Client: The target is a cupin type-2 domain-containing protein from Chloroflexota, possibly just one domain of it. Its sequence is: MTEHTYLRTHDLAAEHLLIDLGEAVTELHGLVPDSQDRSAVTLVKQGGLSVVLTHLHAGGTLAEHSAPGATTVQVLDGHVRIRVGDDTIEVPAGRLVAFDARVRHSVEALEDSVLLLTLAQAPA

The starting binder is a nanobody: QVQLQESGGGLVQPGGSLRLSCAASGRTSGINWMSWFRQAPGKEREFVATAMWLLRSTFYADSVQGRFTVSRDNAKNTVYLQMNSLKPEDTAVYYCAITRQRGIFEDTIYWGQGTQVTVSS

The two are predicted to dock like this:
């Protein structure tokens, strides 16, 4: 058995990336996700920047969490409800919510939704 | 766990071609990116090319653009690197790597053992 496992600290791709979001959304819809109410693909992981495209079925959720840096939840299609502490924010397509580091939040899709998620964290 | 098995390395003359393969076994759900990296003696490991597992997007380092083509066969859990117009500068150990997404912003990277490519007269 010759298995080796690392967590990479370097970028996953070249010095610059061009990603067509329209194409990425189309491809995401064409995929059959394993067993979950969601599918996700990391589009960018370079330095402290992560950009993730995700699809949630109606009723699907991103469980309450926080991140080590500022994040955004941008709704490209659909409509989600975001819980932040005691507040609830409804976010339809065309809107974006930003969170400071370590602010806990959860997301629930009120209909089938496509989200663009970002994380920006300072280098250690 | 995911295990990676690379093959296809060898000795080739400048201008020649090689095709590398990397087969993934074990749990393949959540695999996001399959990538090739290389490391020449005395140098840092550098990115070569990547293919998204579930999407058609591919990306290449400038030094190999137009000469190398990455492709995948999801039914076989295998990624390929077609290397054409090889140069002595391409001499390196080539590693396959995959990322497996565990959470929205959390990935685990798995590495193969590497396969030697030598381009020499």
């Amino acid at each position: 058995m010759t298995e080796h496992t690392y967590l990479r600290t370097h970028d996953l791709a070249a010095e610059h990336l061009l990603i067509d979001l329209g194409e990425a959304v189309t491809e995401l819809h064409g995929l059959v996700p394993d067993s979950q109410d969601r599918s996700a693909v990391t589009l960018v992981k370079q330095g402290g920047l992560s950009v993730v495209l995700t699809h949630l079925h109606a009723g699907g959720t991103l469980a309450e969490h926080s991140a080590p840096g500022a994040t955004t939840v941008q709704v490209l299609d659909g409509h989600v409800r975001i819980r932040v502490g005691d507040d609830t924010i409804e976010v339809p397509a065309g809107r974006l919510v930003a969170f400071d580091a370590r602010v806990r939040h959860s997301v629930e899709a009120l209909e089938d939704s496509v989200l663009l998620l970002t994380l920006a964290q300072a280098p250690a | 766990q995911v295990q990676l098995q690379e093959s296809g390395g060898g000795l080739v003359q400048p201008g020649g071609s090689l095709r590398l393969s990397c087969a993934a076994s074990g749990r393949t759900s959540g695999i996001n990116w399959m990538s090739w990296f290389r490391q020449a003696p005395g140098k840092e490991r550098e990115f070569v090319a990547t293919a998204m597992w579930l999407l058609r997007s591919t990306f290449y380092a400038d030094s190999v653009q137009g000469r190398f083509t990455v492709s995948r066969d999801n039914a076989k859990n295998t990624v390929y690197l077609q290397m054409n117009s090889l140069k002595p500068e391409d001499t390196a150990v080539y590693y396959c790597a995959i990322t497996r997404q565990r959470g929205i912003f959390e990935d685990t990277i798995y590495w193969g053992q590497g396969t030697q490519v030598t381009v020499s007269s």

Where does it sit?

Consultant: Against the target's strands and neighbouring loops and helices. All structures and binding effects here are computed, not measured. Numbering is sequential along each chain, without an antibody scheme.

Client: The first trial makes binder mutations N32Q in CDR1, and Q101M and I109Y in CDR3. N32 touches target V41 and T42, N32 and Q101 both hydrogen-bond to T42, and I109 grazes target T5 and L12. Is the predicted effect on affinity enhancing, neutral or detrimental?

Consultant: Enhancing, so this becomes the incumbent, the best design so far and the base for further mutations. Q32 keeps a bond to target T42's backbone, M101 meets target A40, T42 and V52, and Y109 lies against target L7, H10, D11 and L12, bonding to L12's backbone. Fuller packing probably helps, though no mutation earns individual credit.

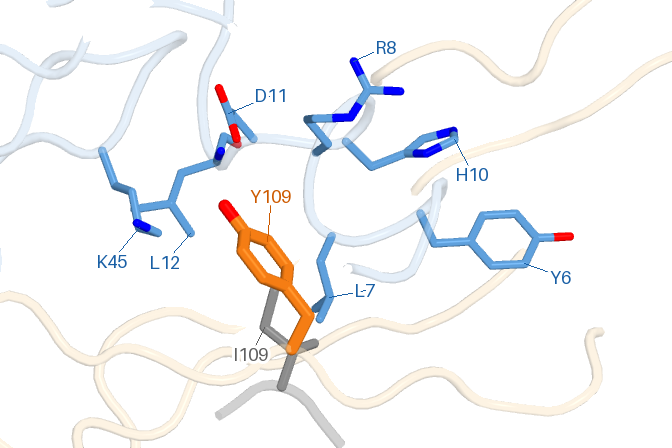
I109Y near target L7, H10, D11 and L12, with the old side chain gray, the new one orange and target residues blue. Here and below, any dashes link polar atoms that lie close in one sampled model; a bond that most other predictions lack is treated as absent in the text.

Client: Binder Q32 touches target V41 and T42, while F105 rests on target S50, V52 and L117 through L119. Is predicted binding gained or reduced with Q32K and F105Y?

Consultant: Greatly reduced, and the incumbent stays. The variant has no reliable placement, so contacts cannot say whether the charge or the hydroxyl is responsible.

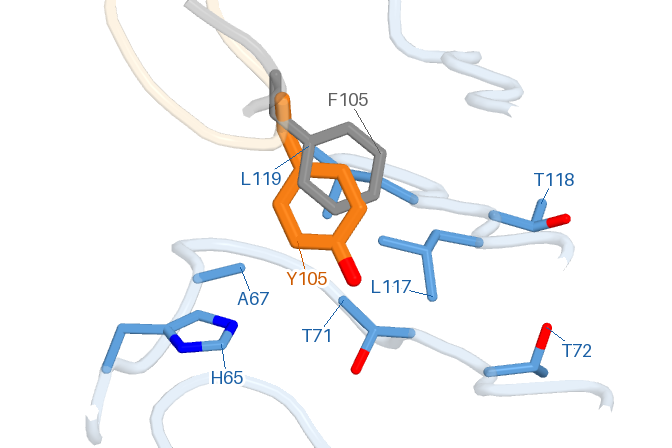
F105Y near target A67, T71 and L117 through L119.

Client: Binder D107 hydrogen-bonds to target T42 and touches K45. What happens to binding when D107Y accompanies F105Y on that same strand patch?

Consultant: It is predicted to stay about level, so neither is kept. Y105 retains the patch and adds target A67 and T71, while Y107 keeps the aspartate's partners. Tolerance of Y105 here casts suspicion on Q32K in the previous trial.

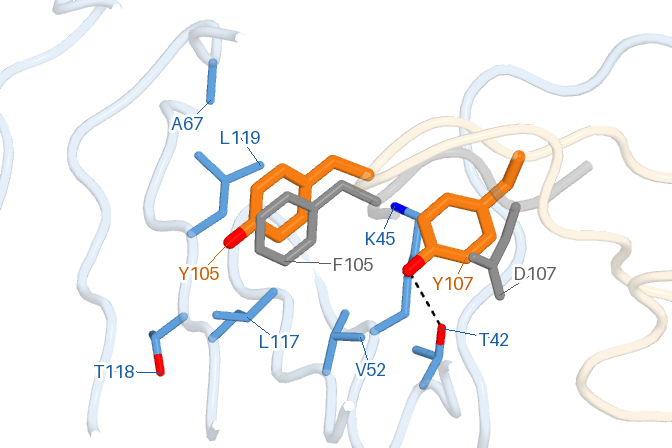
F105Y and D107Y near target T42, K45, V52 and L117.

Client: Binder L54 touches target L31 and V41, F59 touches target L17 and I19, and Y109 lies along target L7 and H10 through L12. Might you tell me whether L54F, F59Y and Y109K make a weaker predicted binder?

Consultant: Yes, a much weaker one, and they are dropped. No dependable pose emerges. Losing the packing of Y109's ring is a plausible but unconfirmed cause.

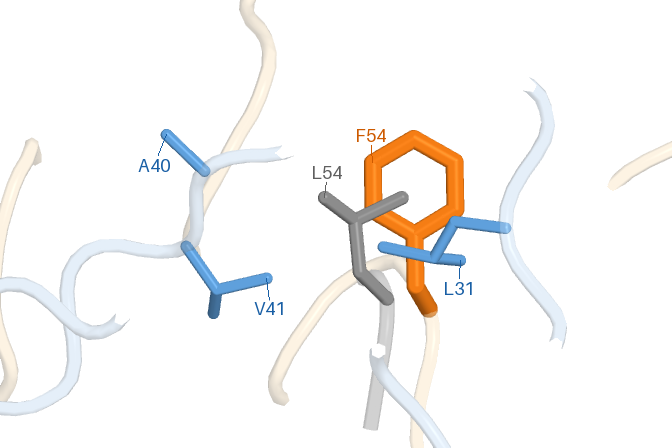
L54F, laid onto the earlier design's pose, near target L31, A40 and V41.

Client: Binder R56 lies against target E27, bonding through its own backbone, and T99 touches target L12. Do R56S and T99L reduce predicted affinity?

Consultant: No, they raise it, and both carry forward. S56 keeps the backbone bond and adds a side-chain bond to target E27. L99 meets target T42 and K45, and binder W33 gains packing there too. A short donor beside the glutamate and a longer nonpolar side chain against the strand could each contribute.

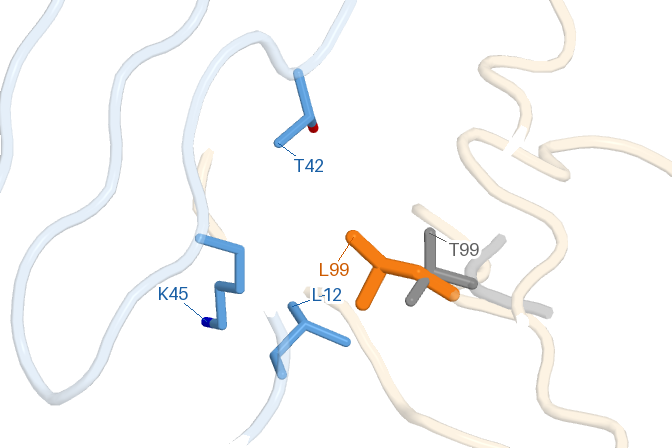
T99L near target L12, T42 and K45.

Client: Binder M52, in CDR2, touches target L43. How would you classify M52H: enhancing, neutral or detrimental?

Consultant: Enhancing, by prediction, and it joins the incumbent. H52 hydrogen-bonds to target T42's backbone. The pose shifts, with binder W33 reaching target I19 and bonding to L43's backbone. Histidine probably suits this spot because its polar ring can pair with exposed strand backbone, which methionine does poorly.

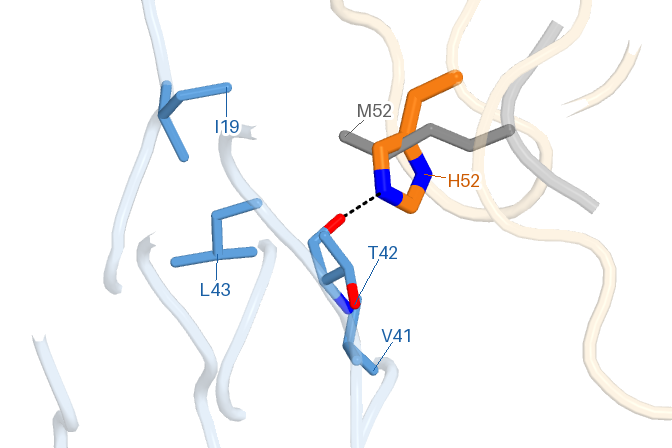
M52H near target V41, T42 and L43.

Client: Binder S56 now bonds to target E23, and F59 rests on target A14, E15 and H16. Is binding gained or reduced with S56Y and F59L?

Consultant: Reduced in the prediction, so neither stays. The pose moves, Y56 keeps only its backbone bond to target E23, and L59 touches just A14 on the target loop. The lost bond or the thinner packing could explain it.

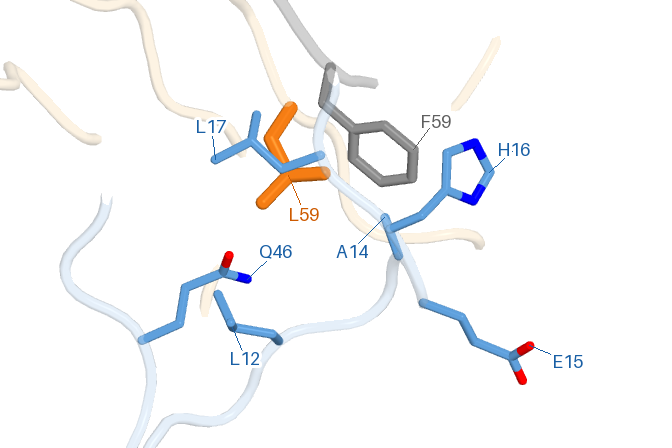
F59L near target A14, E15 and H16.

Client: Binder W33 touches target L12, L17, I19 and L43 and bonds to the backbone of T42 and L43. Binder L99 touches target K45. What happens to binding with W33S and L99T?

Consultant: It is predicted to fall sharply, and the incumbent stands. The pose shifts and neither new residue holds a lasting contact. Since earlier incumbents managed with T99, losing tryptophan's broad, hydrogen-bonding ring is probably the larger cost.

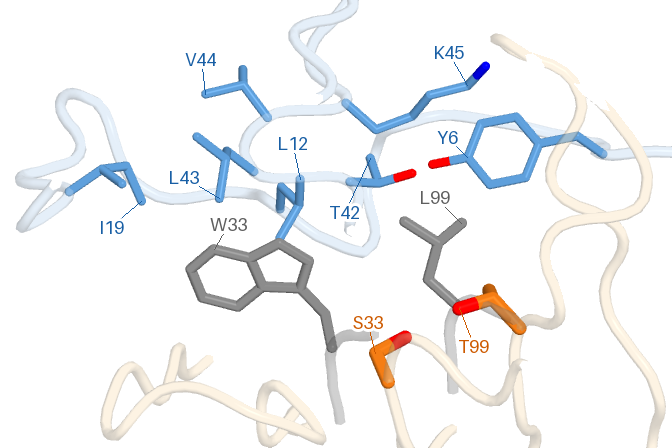
W33S and L99T near target L12, I19, L43 and K45.

Client: Binder Q32 touches target V41 and T42, and F59 still covers target A14 through H16. Would Q32H with F59W make a weaker binder?

Consultant: Yes, weaker as modelled, so both are discarded. H32 preserves glutamine's contacts, and W59 touches target A14, H16 and L17. Binder W33 loses its bond to target T42, suggesting that the bulkier rings disturb the fit nearby.

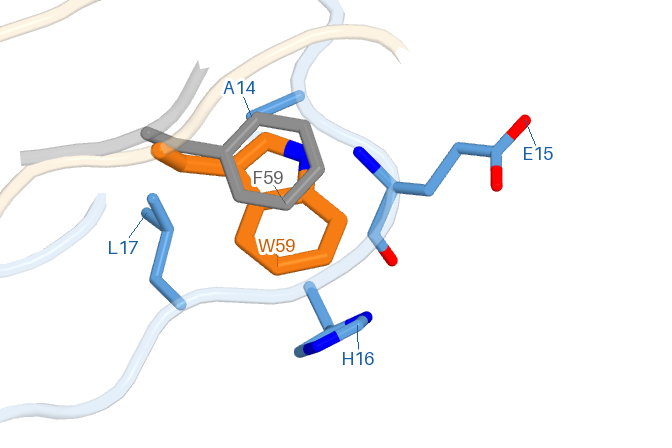
F59W near target A14 through L17.

Client: Binder L55 touches target E23, A24 and E27, F105 covers its strand patch, and D107 meets target T42 and K45. Do L55W, F105M and D107S reduce predicted affinity?

Consultant: Yes, severely, and none is kept. W55 adds target V41 and L43, but M105 loses target S50, and S107 retains only the bond to target T42. Poorer CDR3 packing or crowding by tryptophan may be responsible.

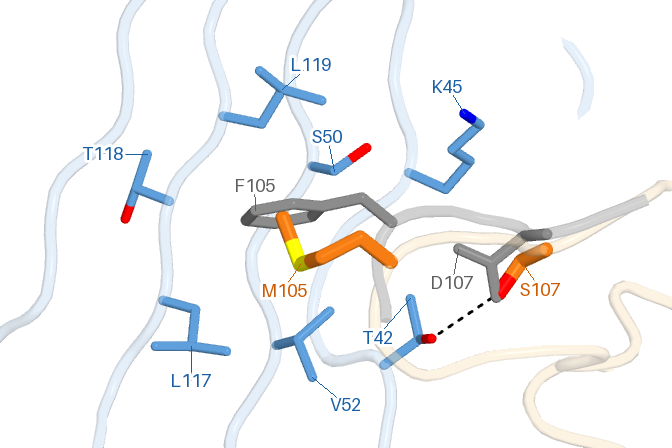
F105M and D107S near target T42, K45, S50 and V52.

Client: Take F59L alone, replacing the ring against target A14 through H16. Enhancing, neutral or detrimental?

Consultant: About neutral for predicted affinity, so F59 remains. L59 touches target L12 and A14, apparently an adequate nonpolar substitute. That points to S56Y, alone or in combination, as the liability in their earlier pairing.

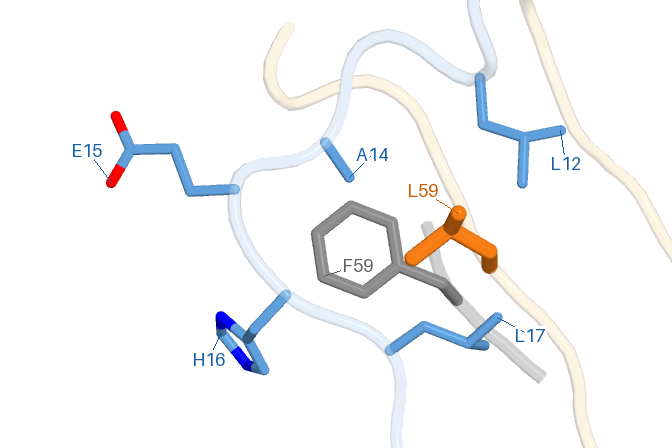
F59L near target L12 and A14 through L17.

Client: Binder S56 bonds to target E23, M101 touches target A40 through T42 and V52, and F105 covers the adjoining patch. Is binding gained or reduced with S56A, M101Y and F105N?

Consultant: Predicted binding is greatly reduced, leaving the incumbent in place. A56 loses the side-chain bond, Y101 touches only target A40, and N105 trades the whole patch for a bond to target Q121. A small polar residue probably cannot cover that valine- and leucine-rich surface, although all three mutations may contribute.

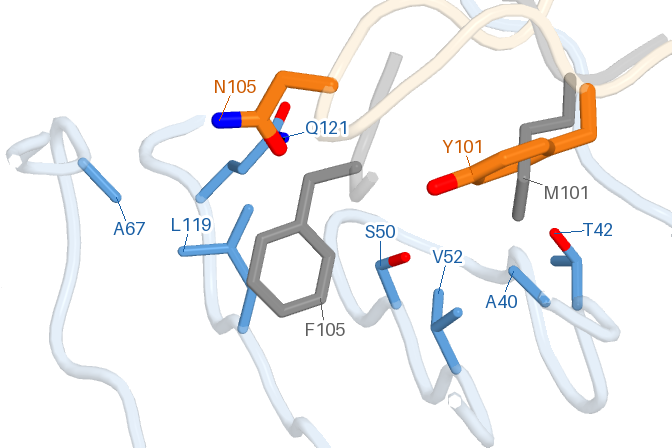
F105N and M101Y near target A40, V52, L119 and Q121.

Client: Binder Q32 touches target V41 and bonds to T42's backbone, while S57 bonds to target L18's backbone. What happens to binding with Q32M and S57I?

Consultant: It is expected to stay put, and neither is adopted. M32 still packs, I57 only brushes target I19, and both bonds disappear. Binder H52 gains target V41 and S56 bonds to target E27, which may compensate.

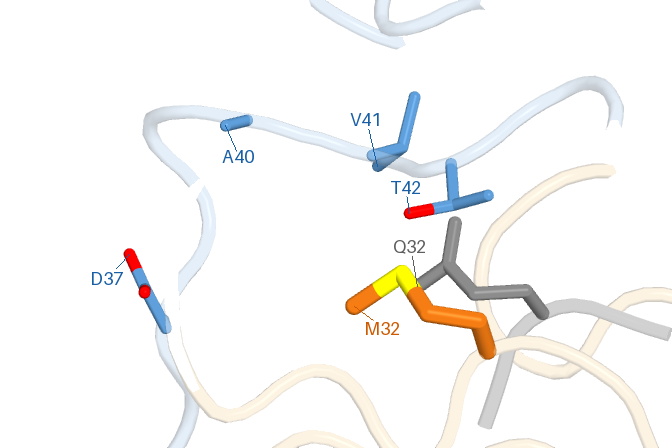
Q32M near target A40, V41 and T42.

Client: Binder S57 therefore keeps its bond to target L18, while R100 in CDR3 has no consistent target contact. I wonder whether S57L and R100V make a weaker binder.

Consultant: Stronger, in fact, by prediction, and both carry forward. L57 merely grazes target I19, and V100 finds no stable partner, so their own contacts don't explain it. The benefit may be indirect, as binder H52 and L55 gain packing against target V41.

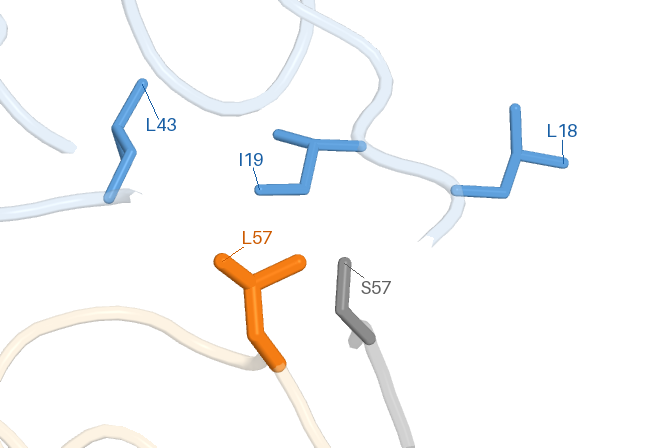
S57L near target L18, I19 and L43.

Client: Binder Q32 and M101 lie around target V41 and T42, and Y109 now touches target L12 and K45. Do Q32N, M101Q and Y109D reduce predicted affinity?

Consultant: Yes, by a wide margin, so the incumbent holds. N32 and Q101 hydrogen-bond to target T42 but lose their packing, and D109 hardly reaches target H10. These polar contacts seem a poor exchange for buried surface.

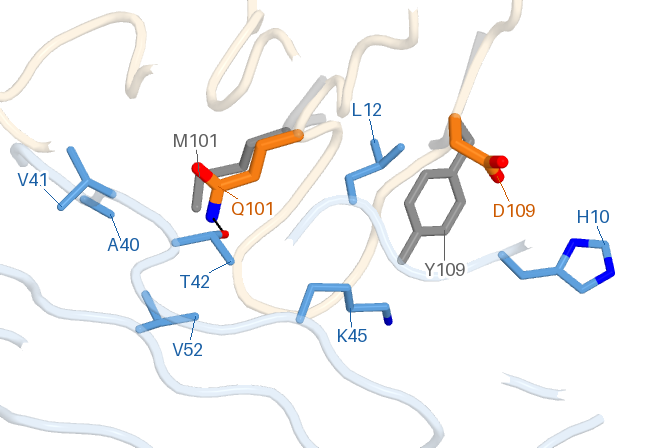
M101Q and Y109D near target H10, L12, T42 and V52.

Client: Binder S29, in CDR1, makes no sustained target contact. Is S29D enhancing, neutral or detrimental?

Consultant: Neutral as computed, and not retained. D29 also finds no partner, so its charge probably lies too far from the target to matter.

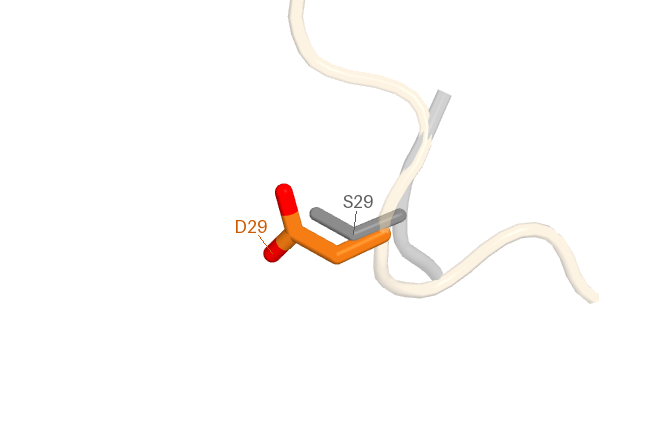
S29D, with no target residue close enough to draw.

Client: Binder S35 brushes target L12, and I104 brushes target R38, L62 and L117. Is predicted binding gained or reduced with S35D and I104P?

Consultant: Reduced, and both are dropped. Neither new residue engages the target, the pose shifts, and binder M101 and Y109 lose some packing. Proline may reshape CDR3, or aspartate may put charge somewhere sheltered.

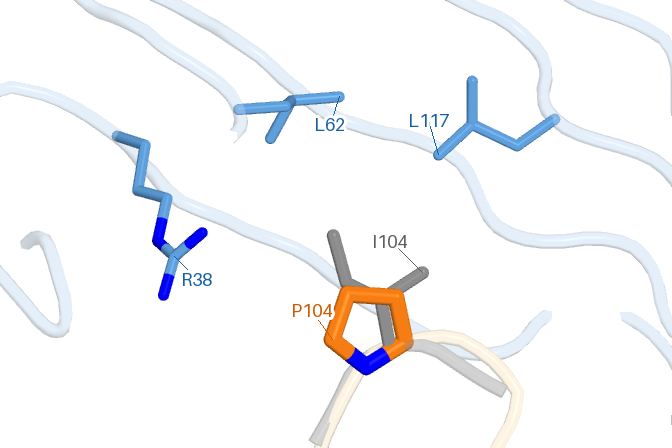
I104P near target R38, L62 and L117.

Client: Binder L99 touches target L12 and K45. What happens to binding in the L99Y variant?

Consultant: It is predicted to go down, so leucine stays. Y99 keeps both partners and adds target T42, but binder D107 loses its bond and packing there, forming a salt bridge with target K45 instead. The larger ring probably displaces a useful neighbour.

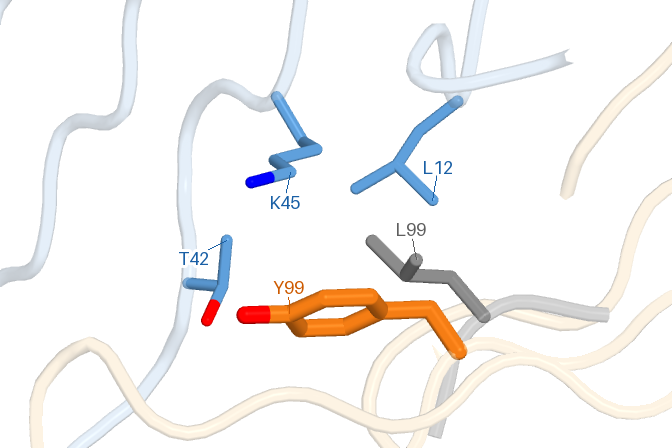
L99Y near target L12, T42 and K45.

Client: Which design is best overall?

Consultant: The incumbent carrying N32Q, M52H, R56S, S57L, T99L, R100V, Q101M and I109Y. It is predicted to be far better than the start, with a confidently modelled interface. Its sequence is: QVQLQESGGGLVQPGGSLRLSCAASGRTSGIQWMSWFRQAPGKEREFVATAHWLLSLTFYADSVQGRFTVSRDNAKNTVYLQMNSLKPEDTAVYYCAILVMRGIFEDTYYWGQGTQVTVSS

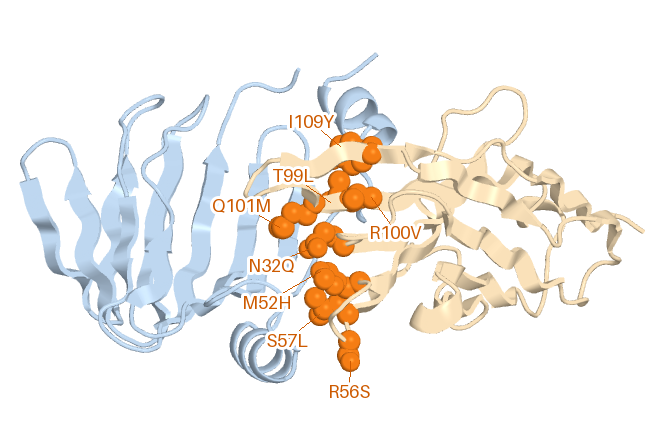
The whole final complex, with the target pale blue, the binder pale orange and side chains that differ from the start as orange spheres.

Client: What does this target want from a binder?

Consultant: The predictions favor hydrogen bonds around target T42, surrounded by nonpolar packing. Binder Q32, W33 and H52 bond to its backbone, and D107 to its side chain. The histidine is the one gain shown by a lone mutation.

For packing, they favor an aromatic ring at binder 105 over target S50, V52 and L117 through L119, methionine at 101 against target A40 through T42, and leucine at 99 and tyrosine at 109 against target L12 and K45. In CDR2, L54 and L55 cover target V41, a small donor at 56 suits target E27, and binder position 59 accepts phenylalanine or leucine.

They disfavor tyrosine's bulk at binder 99. Less certainly, because the mutations come in groups, they also disfavor small polar replacements at 33 or 105, lysine at 32, charge at 109, a large ring at 56, and S35D together with I104P.